The binder covers a stretch of beta sheet and the adjoining loops on a DUF306 domain-containing protein from Mangrovimonas. This surface is rich in glycines, with tyrosines, an isoleucine and a few charged side chains around them. All structures and outcomes here are computed, not measured.

Target: MLTACKSSKQTTSSNNNTTSISLTDTPWKLVELQGQKITDMTPQPYLYLDSKTNRAGGNSGCNGFGGSYTLENDYGIKLSGLISTMKACPDMSTEKAFLKVLESVDNYTIVNGVLSLNKAKMATLAKFEVDQSVMD

Starting binder: GKKKLSKKQRKRMEDILKRLKKLAKKKKEAKEDGEEMVELYEKQEKLIKELMEILSAYFGAYGPNPKYPEARKAFDDFMKLYDEVKKAQ

Target residues are always marked as such, and all others are the binder's. At the start, Met52 and Ser56 in helix 2 rest on the target's Ile83 to Thr85 loop. In the binder loop that follows, Pro64, Asn65 and Pro66 gather around target Tyr48. Helix 3 lays Phe75, Phe78, Met79 and Tyr82 across the sheet and target Ile83, while Arg72 pairs with target Asp50 and Asp83 with target Arg55. Each step modifies the best design so far, called the reference.

## Step 1

The binder is altered by Glu39 to Lys, Ser56 to Ala and Tyr62 to Met. Its predicted grip loosens. In the reference, Ser56 touches target Thr85, Tyr62 grazes target Tyr46, and Glu39 in helix 2 has no steady partner. The variant cannot be placed reliably, so its contacts are unknown.

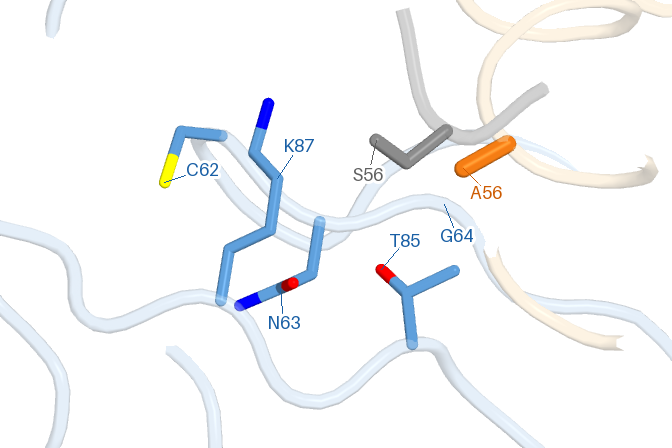
Ser56 to Ala near target Gly64 and Thr85, with the old side chain gray, the new one orange and target residues blue. In every panel, a dashed line is a polar contact in that particular model; the text follows the consensus of the predictions, so the two can differ.

## Step 2

The model says Glu53 to Asp, Tyr62 to Asn and Asn65 to Leu weaken the interface. No dependable pose emerges. Leucine cannot reproduce the hydrogen bond from Asn65 to target Tyr46, which may matter more than shortening Glu53, a helix 2 residue without steady contacts.

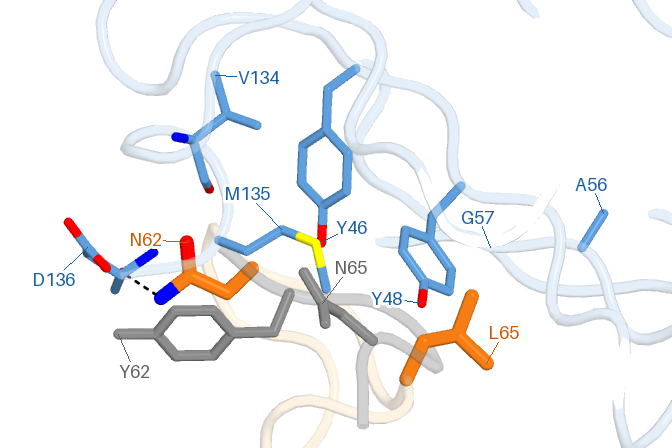
Asn65 to Leu and Tyr62 to Asn, with target Tyr46 and Tyr48.

## Step 3

Met52 to Val, Gly60 to Tyr and Asn65 to Phe are flagged for a large predicted affinity loss. The binder's placement becomes uncertain. Valine has less reach toward the target loop, and two rings may crowd the spots where the Gly60 backbone bonds to target Asn59 and Asn65 to target Tyr46.

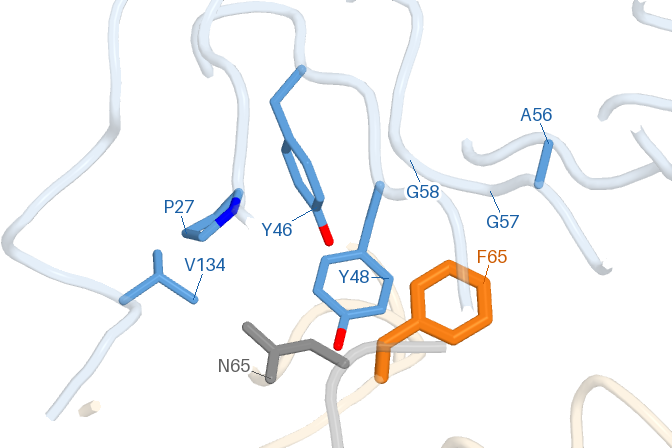
Asn65 to Phe, with target Tyr46 and Tyr48.

## Step 4

After Ser56 to Ala, Gly60 to Ile and Lys67 to Met, the binder is expected to bind far more loosely. There is no trustworthy pose to inspect. Lys67 only brushes target Met135 and Asp136, so a likelier cause is branched isoleucine restricting the loop at position 60.

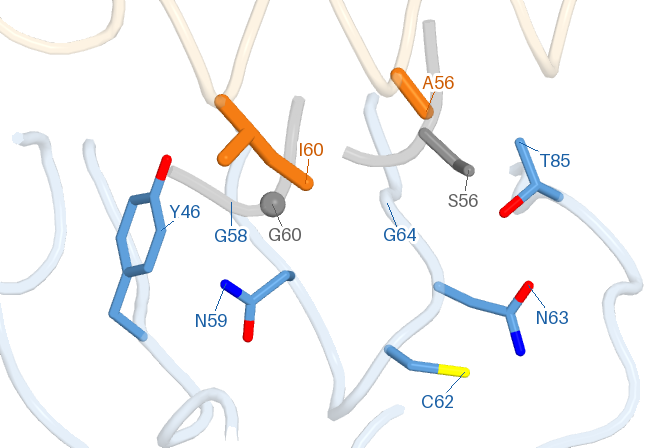
Gly60 to Ile and Ser56 to Ala, with target Asn59 and Thr85.

## Step 5

Gly63 to Asn with Lys67 to Asn sharply weakens predicted binding. Gly63 sits in the loop, just touching target Tyr46, Gly57 and Gly58. A side chain may not fit there, though the complex is too uncertain to confirm that.

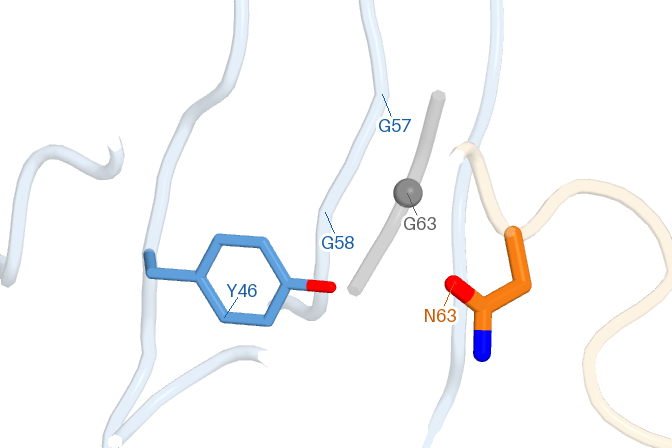
Gly63 to Asn, with target Tyr46, Gly57 and Gly58.

## Step 6

Phe59 to Asn and Tyr62 to Phe: a better binder by prediction, and the new reference. The pose shifts, and position 59 gives up its packing on target Gly64. Phe62 now lies on target Gly64, Phe65, Gly66 and Ile83, plausibly because glycines leave a flat bed for a ring with no hydroxyl to bury. Asp76 gains a salt bridge to target Arg55, while Ser56 leaves target Thr85. Neither substitution can be credited alone.

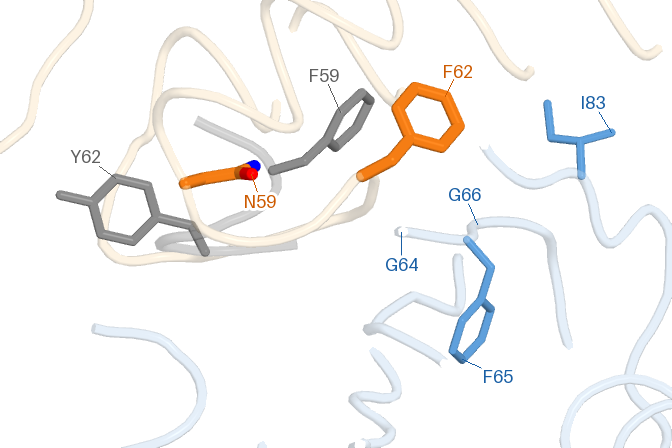
Tyr62 to Phe and Phe59 to Asn, with the old binder overlaid on the new pose by target Gly64, Phe65 and Ile83.

## Step 7

The binder is altered by Tyr58 to Phe, and its modelled grip loosens. Neither ring at this helix 2 position steadily touches the target, so contacts do not explain the loss.

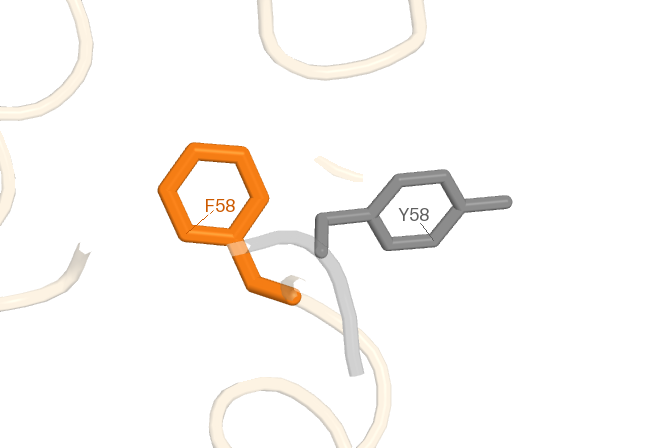
Tyr58 to Phe, with the old binder overlaid on the new pose and no target residue near enough to draw.

## Step 8

The model says Leu81 to Val strengthens the interface, so it is kept. Neither side chain engages the target from this spot in helix 3, which suggests an indirect effect. Asn59 gains a hydrogen bond to target Lys87, Phe62 reaches target Thr85 and Pro66 meets target Met135, while the Asp76 salt bridge goes.

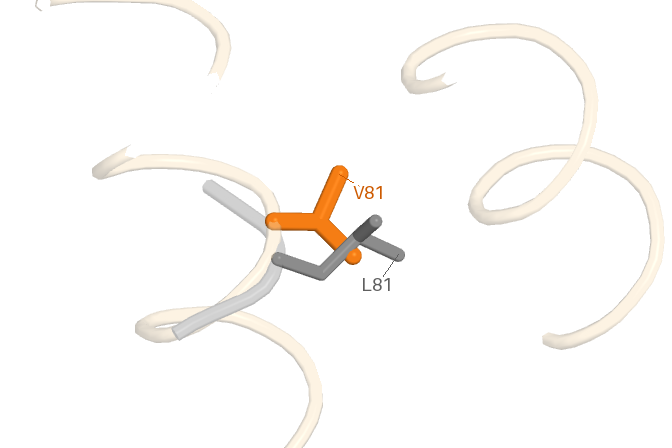
Leu81 to Val, with no target residue in range.

## Step 9

Glu50 to Lys, Phe75 to Leu and Tyr82 to Leu are flagged for a steep drop in computed affinity. Glu50 has no steady contact, but Phe75 covers target Arg55 and Gly66, and Tyr82 covers target Gly81 and Ile83. Leucines may be too small to replace those rings, although no reliable pose shows it.

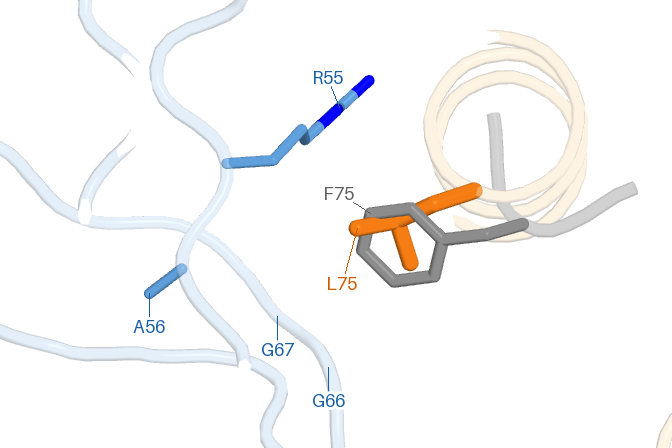
Phe75 to Leu, with target Arg55 and Gly66.

## Step 10

After Phe62 to Met, Asn65 to Ile and Asp76 to Glu, binding is expected to be much looser. The variant's position is unclear. It lacks both the ring that rests on target Phe65 and Thr85 and the amide that now bonds to the backbone of target Met135. Asp76 only skims target Arg55, making it a weaker suspect.

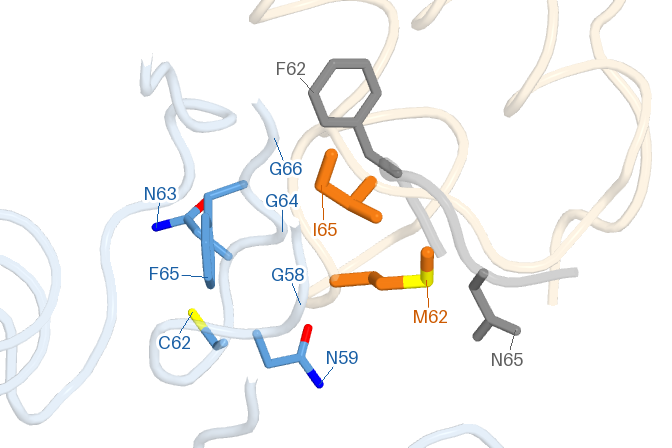
Phe62 to Met and Asn65 to Ile, overlaid on the earlier pose by target Gly64 and Phe65.

## Step 11

Phe62 to Ile with Arg72 to Leu weakens modelled binding. Ile62 still packs around target Phe65, but Leu72 can only lean on target Asp50, where arginine makes a salt bridge. Asn59 also loses target Lys87. Asp76 regains its pairing with target Arg55, apparently not enough to compensate.

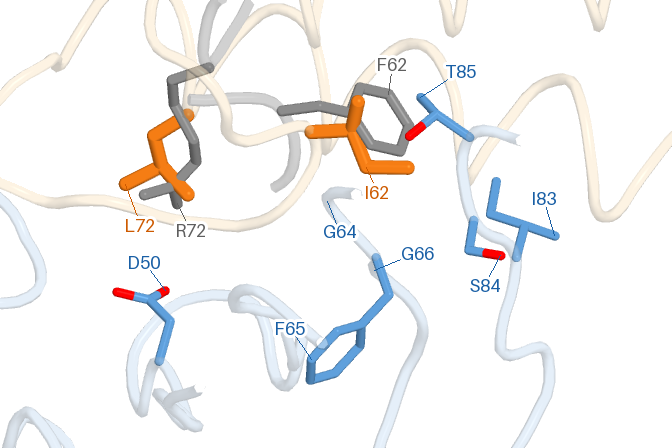
Phe62 to Ile and Arg72 to Leu, with target Asp50, Phe65 and Ile83.

## Step 12

Lys67 to Gln and Asp83 to Pro: a far worse binder by prediction. The charges behind two salt bridges are removed, Lys67 with target Asp136 and Asp83 with target Arg55. Proline may also distort helix 3. No convincing pose remains to separate these effects.

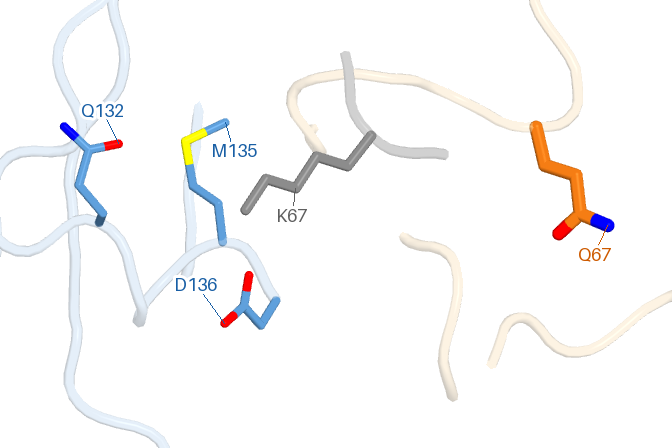
Lys67 to Gln, overlaid on the earlier pose by target Met135 and Asp136.

## Step 13

The binder is altered by Asn59 to Phe and Phe62 to Leu, which loosens its predicted grip. Phe59 loses the bond to target Lys87 and finds no steady replacement. Leu62 touches target Gly64 and Phe65 and makes a backbone hydrogen bond with target Gly58. However, Asn65 and Pro66 let go of target Met135, suggesting that the loop sits differently.

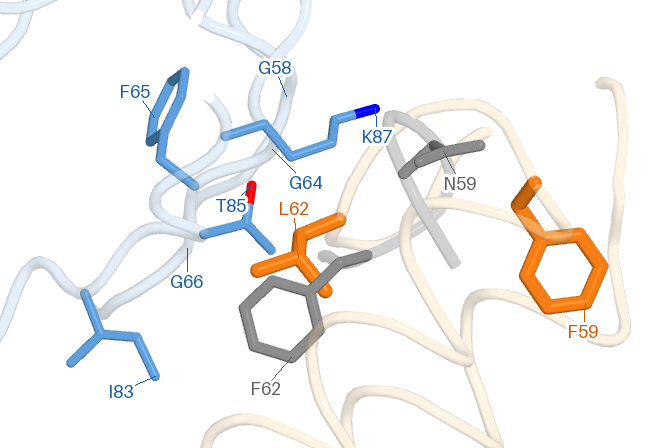
Phe62 to Leu and Asn59 to Phe, with target Gly58, Phe65 and Lys87.

## Step 14

The model says Pro64 to Ala and Tyr68 to Lys greatly weaken the interface. Proline spans target Tyr48, Arg55, Ala56 and Gly57, whereas alanine reaches only target Ala56. Further along the loop, Lys68 fails to keep tyrosine's contact with target Asp136, despite its complementary charge. Lost packing is a plausible cause.

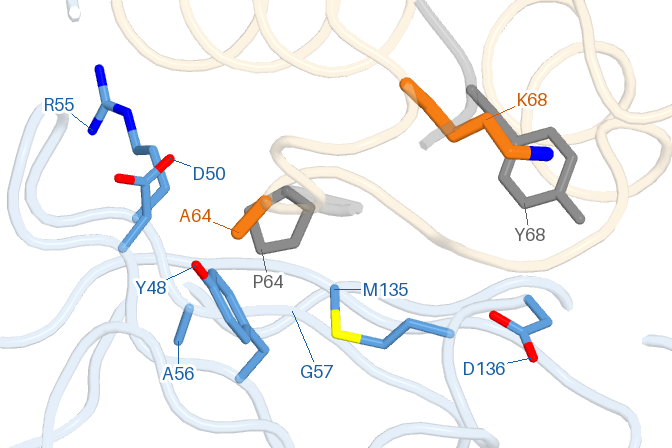
Pro64 to Ala and Tyr68 to Lys, with target Tyr48, Ala56 and Asp136.

## Step 15

Met52 to Asn and Gly60 to Leu are flagged for a large loss of predicted affinity. Methionine lies along target Ile83 to Met86, which the shorter, polar asparagine hardly reaches. Leu60 trades glycine's light contacts with target Tyr46, Asn59 and Gly64 for a graze of target Asp136. The hydrogen bonds to target Lys87 and Met135 also disappear, consistent with a displaced loop.

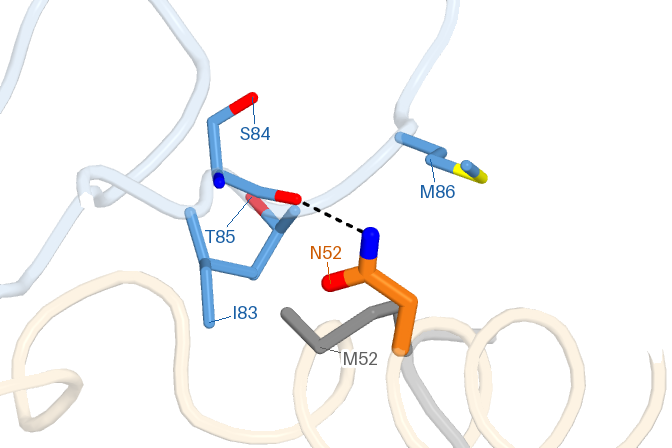
Met52 to Asn, with target Ile83 to Met86.

## Step 16

After Pro64 to Glu, the binder is expected to bind far more loosely. Glutamate touches target Tyr48 and Met135 but leaves target Arg55 to Gly57, and it puts a negative charge beside target Asp50. Pro66 also slips off target Tyr48. Repulsion and the loss of proline's compact, rigid ring probably both contribute.

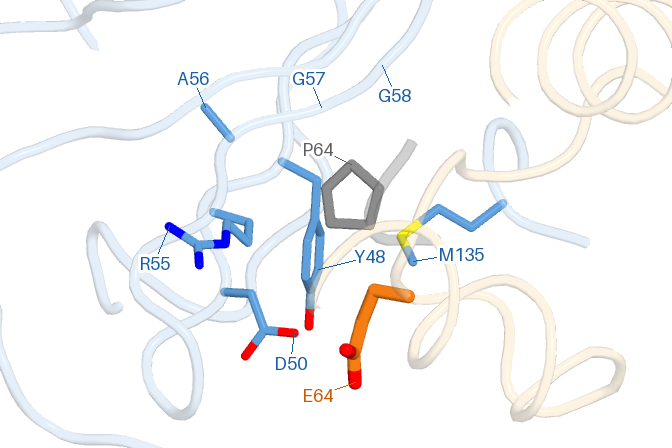
Pro64 to Glu, with target Tyr48, Asp50 and Met135.

## Step 17

Ser6 to Thr, Glu39 to Lys and Tyr58 to Phe together improve predicted binding and are kept. Position 6 lies in an early loop and the others in helix 2, none steadily touching the target before or after. Elsewhere, Glu53 gains contact with target Met86 and Asn65 bonds to target Tyr46. The cause is unclear, especially since Tyr58 to Phe alone fares worse in step 7.

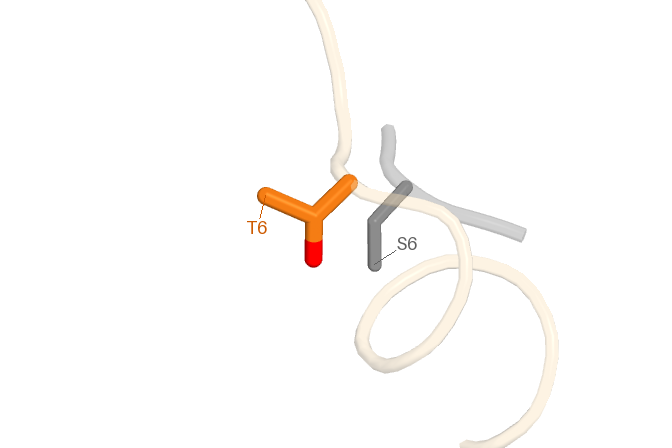
Ser6 to Thr, with no target residue nearby.

## What this target wants

The best design carries Ser6 to Thr, Glu39 to Lys, Tyr58 to Phe, Phe59 to Asn, Tyr62 to Phe and Leu81 to Val. It is predicted to bind far better than the start, through a confidently modelled interface.

Final binder: GKKKLTKKQRKRMEDILKRLKKLAKKKKEAKEDGEEMVKLYEKQEKLIKELMEILSAFNGAFGPNPKYPEARKAFDDFMKVYDEVKKAQ

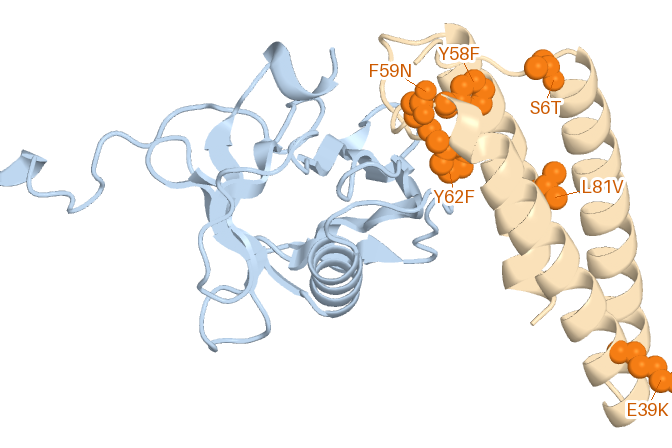
The final complex, with the target pale blue, the binder pale orange and changed side chains as orange spheres.

The predictions favor a closely fitted loop, with Phe62 on target Gly64, Phe65 and Thr85, and Pro64 against target Tyr48, Ala56 and Gly57. Around these they favor glycines at 60 and 63 and hydrogen-bonding asparagines at 59 and 65. On the helices they favor large, mostly nonpolar side chains: Met52, Phe78 and Tyr82 around target Ile83, and Phe75 and Met79 over the sheet. Lys67, Arg72 and Asp83 supply matching charges for target Asp136, Asp50 and Arg55, respectively.

They disfavor bulk at the loop glycines, aliphatic replacements for the contacting rings, removal of those three charges, and an acid at 64. Of these, only the acid is tested alone, so the rest are inferences from combined substitutions.